# A minibinder against a Rhodococcus MarR-type protein

The starting design was an 86-residue helical minibinder, set against an HTH marR-type domain-containing protein from an unclassified Rhodococcus.

Target: MTQYTVLLTLSDVPDMSGAQLARSCGVTQQSMAGVLNGLHRKRLIARQQSDTHGRVVLSNITSEGSLVLGRALIDVERVERTLAGSFTPEEHAAFCDFLVRTSAVFTGDALD

Starting binder: SSIEERIKRIYEKMVKIMSSEEGKRLFKEVIEAVEKGDDERVKELLKEAKEAFGDDFNIFIIALGYVEVVDPELGEKLVEAIRKAN

Modelled complex:
Amino acid sequence: MTQYTVLLTLSDVPDMSGAQLARSCGVTQQSMAGVLNGLHRKRLIARQQSDTHGRVVLSNITSEGSLVLGRALIDVERVERTLAGSFTPEEHAAFCDFLVRTSAVFTGDALD
Amino acid sequence: SSIEERIKRIYEKMVKIMSSEEGKRLFKEVIEAVEKGDDERVKELLKEAKEAFGDDFNIFIIALGYVEVVDPELGEKLVEAIRKAN
Repeated sequence: MTQYTVLLTLSDVPDMSGAQLARSCGVTQQSMAGVLNGLHRKRLIARQQSDTHGRVVLSNITSEGSLVLGRALIDVERVERTLAGSFTPEEHAAFCDFLVRTSAVFTGDALD
Repeated sequence: SSIEERIKRIYEKMVKIMSSEEGKRLFKEVIEAVEKGDDERVKELLKEAKEAFGDDFNIFIIALGYVEVVDPELGEKLVEAIRKAN
């Protein structure tokens, strides 16, 4: 759960420190350090030192991290659709229309 | 909740990228290159996408991953191609 929340946060907001992530996820900085180490070993995040903020380490999601998060979002969407009502009808329709149009362009045009 | 709000923002960013001409073109070209196994072309296109979308590049990658919903085999090829490009 914490690893998912970290990836979700970093996909929305880049360049976050361990302290910022700990606050966002509601855990201690020590606990977050362990989570970030694990994500880094899995190559799901990258770390850089910030030149502008002293030696603060900033985290960003990687392409592999984005794919992992995307799979989790797909699973959440399937559950939400079967349970109904977590998004406004407008939000749900827009997202489904986007997926259908993207899929139709891909399956119809990309294979020509 | 803050989680729901973040998911909503991710969806909004994804819709914005994929509604743009640049997003549509890059999505199509990446998928075509993945189908052909053209790993060098995939690297070039991902570099172009990173330049185009900046901080939202990861959102473009999430969007690419949705191809798995339509074509699971192609989804697996995409994951492999992304790993090779990193």

Binder helix 1 lay across target L8 and D12, helix 4 ran along target S63 to I74, and helix 5 reached target E64 and L67. All structures and binding effects here, however plausible, were computed rather than measured. Each round altered the template, meaning the best design so far.

## Round 1: R9K, Y11L

Binder R9 formed a salt bridge with target D12, while Y11 hydrogen-bonded to target E77 and leaned on F87. What these substitutions did to predicted binding was weaken it. The variant could not be placed reliably. Leucine cannot hydrogen-bond to E77, which may have contributed.

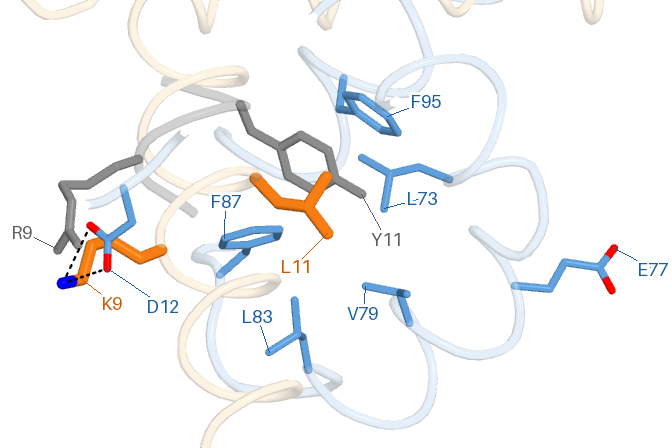
Y11L and R9K near target D12, E77 and F87, with old side chains gray, new ones orange and target residues blue. Dashes in these pictures mark polar contacts in a single prediction; the discussion ignores those that don't recur across predictions.

## Round 2: I7V, K13R, Y66K

Binder I7 touched target L8 and L73, K13 paired with target D12, and Y66 rested against target I74, F95 and L99. This variant was a stronger predicted binder and became the template. V7 kept L8, R13 kept the salt bridge, and K66 hydrogen-bonded to the backbone of target G70. The binder shifted, losing contacts with target F87, T102 and F106, so perhaps the new seating mattered more than any one side chain.

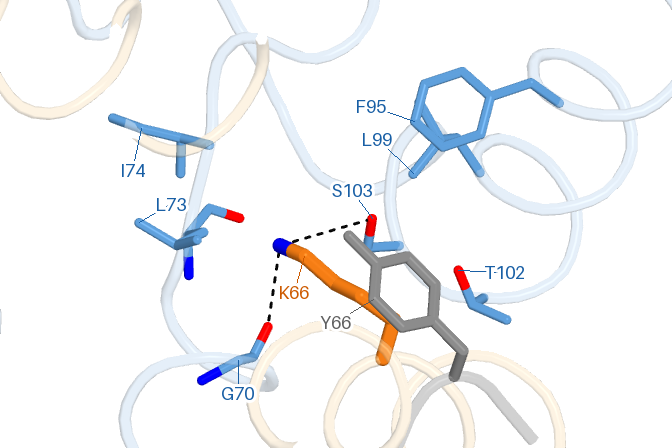
Y66K among target G70, I74, F95 and L99.

## Round 3: R13H, V67L, E68R

Binder R13 and E68 formed salt bridges with target D12 and R71, respectively; V67 had no consistent partner. In this variant, the modelled hold on the target was far weaker. No dependable pose emerged. Histidine is shorter than arginine and mostly neutral, and R68 would face another positive charge, so both pairings probably suffered.

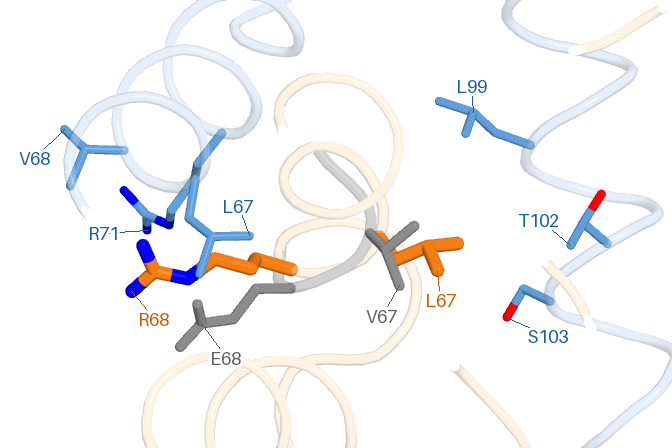
E68R and V67L near target L67 and R71.

## Round 4: I3P, R6H, V70E

Binder I3 touched target L8, R6 lay over target L8 and T9 while pairing with D12, and V70 grazed target S103. Predicted affinity improved, and all three were carried forward. H6 kept the same neighbours and hydrogen-bonded to D12, and binder R9 settled against that aspartate, possibly improving the fit there. P3 made only glancing contact and E70 nothing steady.

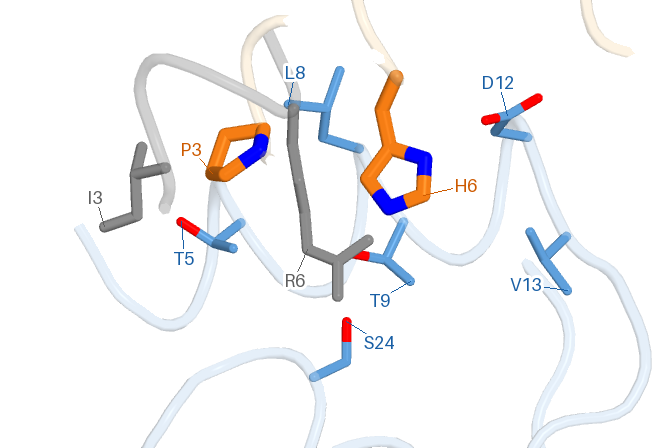
R6H and I3P beside target T5, L8, T9 and D12.

## Round 5: Y11K, E68S

Binder Y11 by now lacked a steady contact, while E68 still paired with target R71. Carrying these substitutions, the binder formed a stronger predicted interaction and became the template. K11 made a salt bridge with target E77, which the earlier leucine could not have offered. S68 stayed against R71, and binder V69 gained target R71, D75 and R78. Those gains apparently outweighed the lost charge pair.

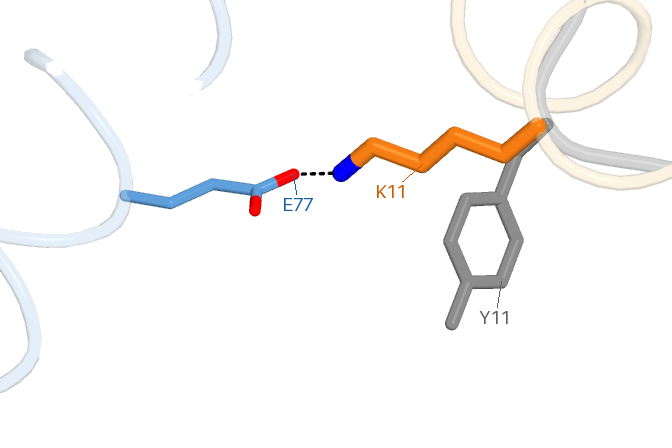
Y11K beside target E77, with the old binder laid onto the new pose.

## Round 6: P3S, V7N

Binder P3 brushed target L8 and V7 sat against it. These substitutions left predicted binding about as it was, and the template stood. S3 remained peripheral and N7 still met L8, suggesting that this edge tolerated polar side chains.

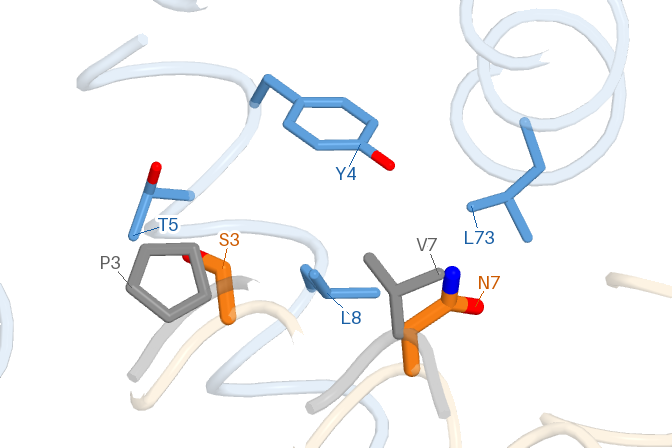
V7N and P3S near target T5, L8 and L73.

## Round 7: I59P, K66Y

Binder I59 grazed target S11, and K66 lay against target I74. The variant was a far weaker predicted binder. P59 had no steady partner. Y66 reached target G70, L73, I74, F95 and C96, but the binder moved, losing its contacts from S68 to R71 and from V69 to D75 and R78. Either that movement or a proline distorting helix 4 could have been responsible.

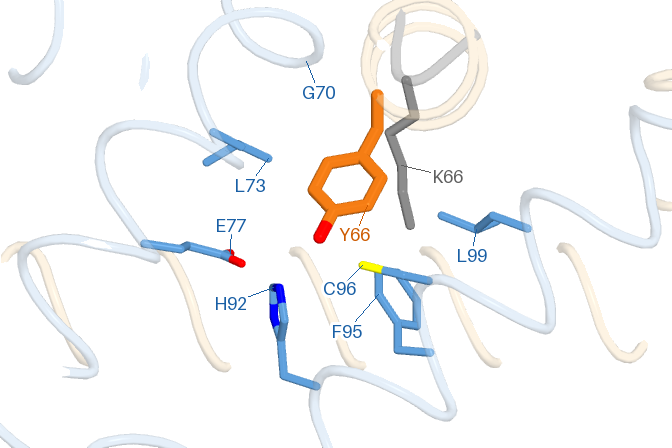
K66Y among target G70, L73, F95 and C96, with the old binder laid onto the new pose.

## Round 8: K66L, E76L, R83N

Binder K66 touched target I74, E76 brushed target F106, and R83 paired with target E64 despite the nearby target R43. The computed hold on the target was far weaker. No trustworthy pose was found. Three charges had gone at once, and losing the salt bridge to E64 was one plausible cost.

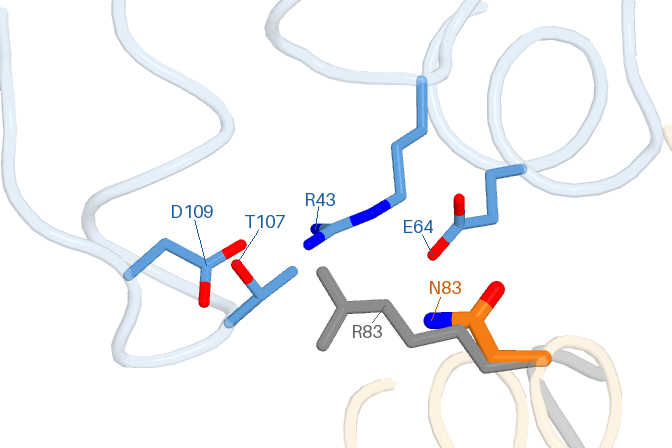
R83N near target R43 and E64, with the variant laid onto the earlier design's pose.

## Round 9: I61S, I62Q

Binder I61 covered target S63, S66 and L67, and I62 met target S66 and G70. Predicted affinity was roughly maintained, so the template stayed. S61 only skimmed its neighbours, but Q62 and binder N58 hydrogen-bonded to target S11. Polar gains may have offset lost packing on this serine-rich surface.

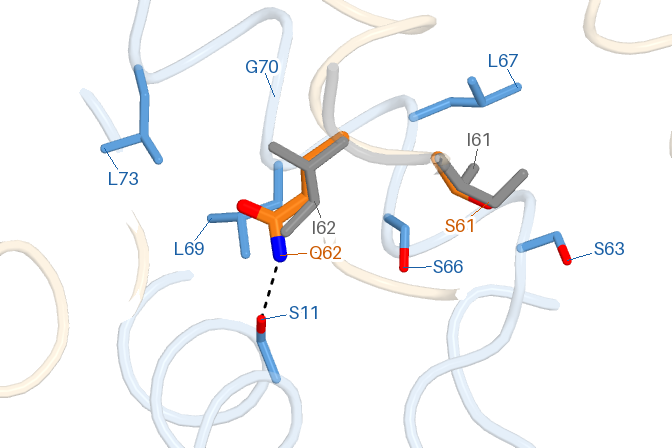
I62Q and I61S against target S11, S63, S66 and L67.

## Round 10: I10W, G65I

Binder I10 lightly touched target L8 and S11, as G65 did target L67, G70 and R71. With these substitutions, the predicted interaction was far weaker than the template's. The pose was uncertain. Both added bulk close to the target, and glycine may have been what let the helices approach.

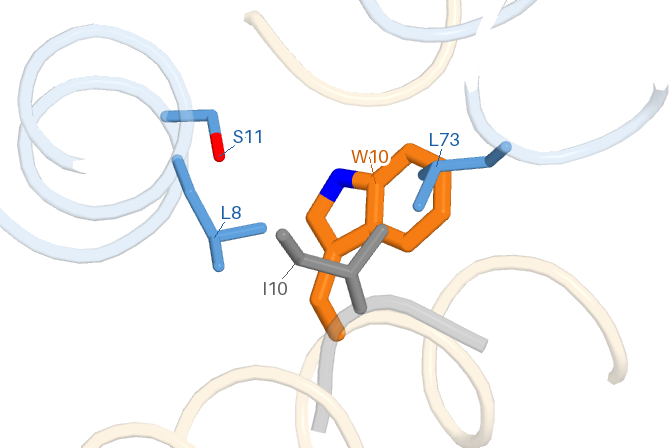
I10W near target L8, S11 and L73, with the variant laid onto the earlier design's pose.

## Round 11: E76Q, I82V

Binder E76 skimmed target F106, and I82 rested on target S63 and L67. The pair strengthened predicted binding and joined the template. V82 kept both partners, Q76 reached target L111, and binder I62 gained target L69. Removing a negative charge near the target's acidic tail may have helped, though neither substitution was tested alone.

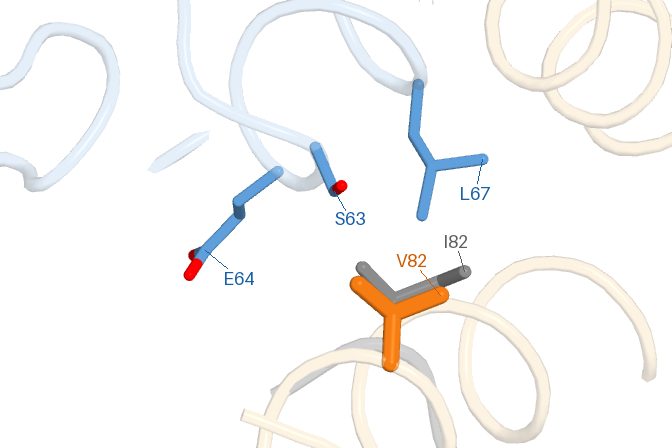
I82V beside target S63, E64 and L67.

## Round 12: I10R, Q76V

Binder I10 contacted target L8, and Q76 target L111. This variant was predicted to bind far more weakly. It had no reliable placement. Arginine, like tryptophan before it, may have been too large beside L8, although position 76 had also lost its polar group.

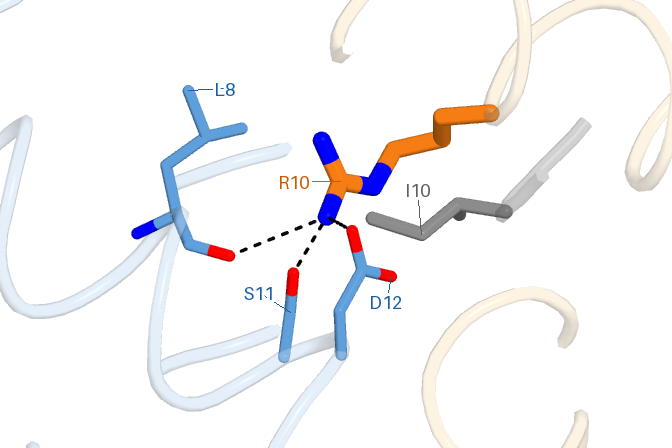
I10R near target L8, S11 and D12.

## Round 13: H6S, Q76L, R83E

Binder H6 covered target L8, T9 and D12, hydrogen-bonding to the last; Q76 touched target L111, and R83 paired with target E64. The modelled hold was far weaker. S6 kept the hydrogen bond but covered less, and L76 only grazed target F106. E83 paired with target R43 but put like charge beside E64, probably a poor exchange.

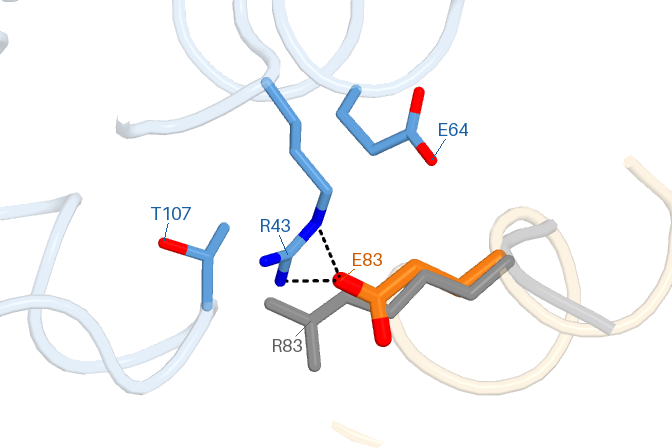
R83E near target R43, E64 and T107.

## Round 14: R13M, F57L, L64V

Binder R13 paired with target D12, while F57 and L64 brushed target S63 and L67, respectively. Predicted affinity worsened sharply. None of the replacements held a steady contact. As with histidine, losing the positive charge at 13 was a likely cause, though the smaller residues could also have loosened the binder's core.

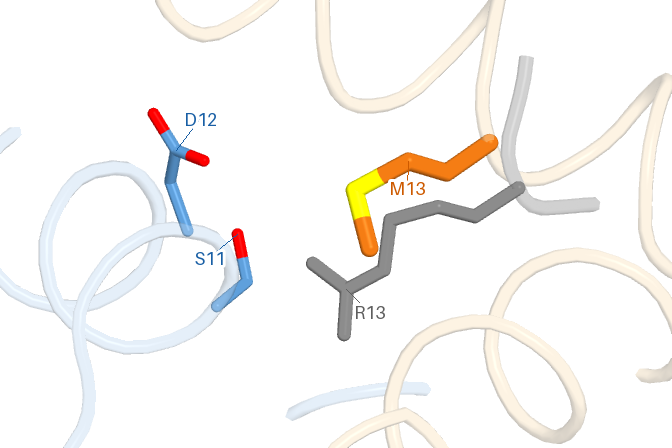
R13M beside target S11 and D12.

## Round 15: P72V, Q76R

Binder P72 had no regular partner, and Q76 touched target L111. The predicted interaction about matched that of the template, which was retained. Both new residues met target F106, and R76 hydrogen-bonded to the backbone of target V105. Binder S68 lost target R71, perhaps cancelling those gains.

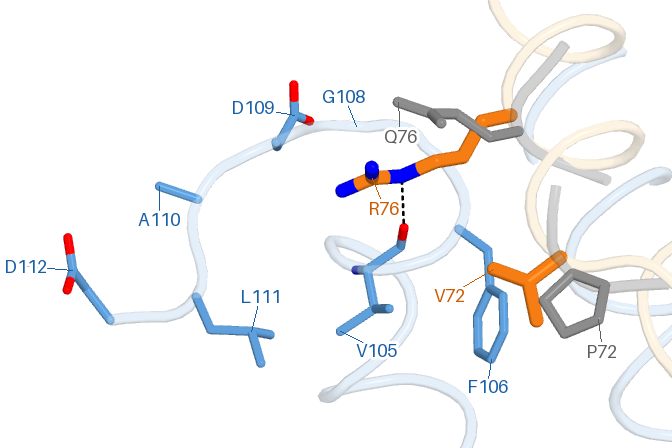
Q76R and P72V near target V105, F106 and L111.

## Round 16: V15A, I61L

Binder V15 made no lasting contact, while I61 lay on target S63, S66 and L67. These substitutions strengthened predicted binding and were kept. A15 remained without a partner, and L61 retained S63 and S66 but lost L67. The contacts did not explain the gain, though both new residues generally favor helices more than their predecessors.

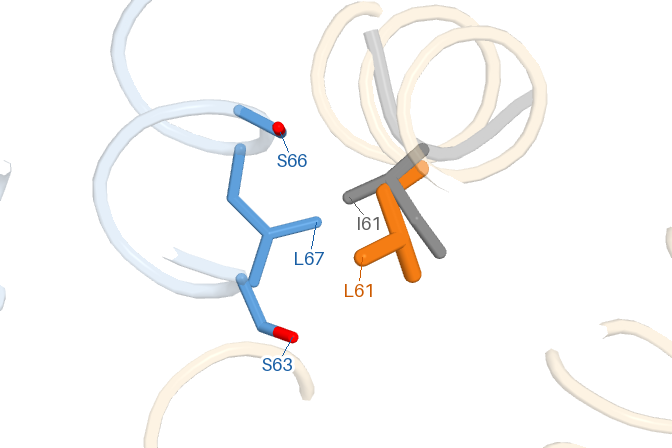
I61L against target S63, S66 and L67.

## Round 17: L61Y, L78H

Binder L61 touched target S63 and S66, and L78 touched target L67. The variant was a far weaker predicted binder. Y61 met S63 and L67, while H78 hardly reached L67. Binder I62 and K66 lost contacts, and binder E70 lost a salt bridge with target R78. The larger ring may have displaced helix 4, while histidine probably covered L67 poorly.

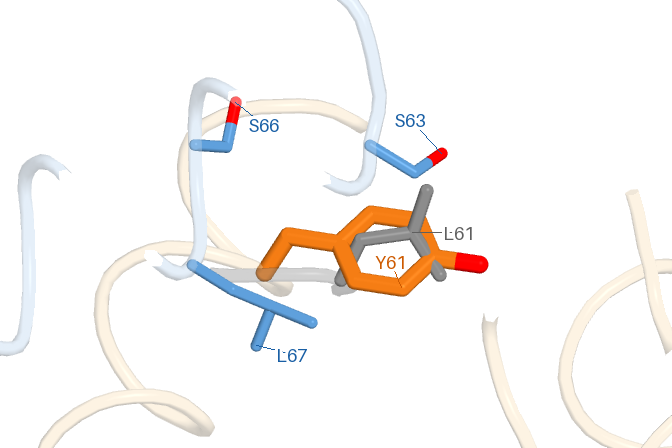
L61Y against target S63, S66 and L67.

## What this target wants

The best design came from round 16 and combined the substitutions of rounds 2, 4, 5, 11 and 16. It had a confidently modelled interface and was predicted to bind far better than the start.

Final binder: SSPEEHVKRIKERMAKIMSSEEGKRLFKEVIEAVEKGDDERVKELLKEAKEAFGDDFNIFLIALGKVSVEDPELGQKLVEAVRKAN

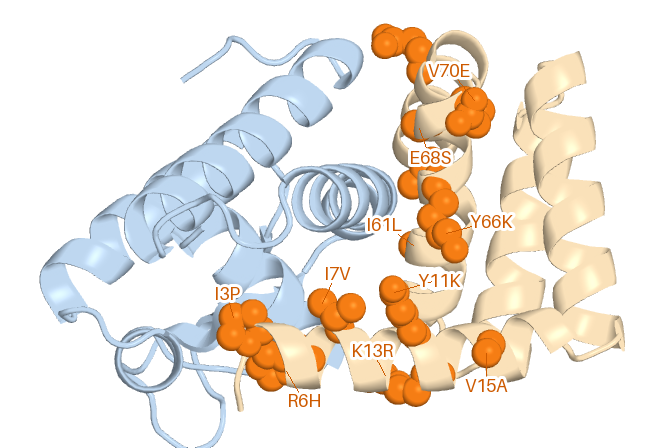
The final complex, with the target pale blue, the binder pale orange and side chains that differ from the start as orange spheres.

Because substitutions always came in groups, individual preferences remain inferences. The predictions favored complementary polar groups: binder H6, R9 and R13 around target D12, and binder K11, E70 and R83 opposite target E77, R78 and E64, respectively.

Between these, they favored modest aliphatic side chains: binder V7 on target L8 and L73, L61 and I62 around target S66, V69 on target I74, and L78, V79 and V82 on target L67. Lysine suited binder position 66, serine 68, and glutamine or arginine 76.

The predictions argued against added bulk at binder positions 10 and 65, tyrosine at 61, proline at 59, arginine at 68, aliphatic residues at 76, and giving up the positive charge at 13, 66 or 83.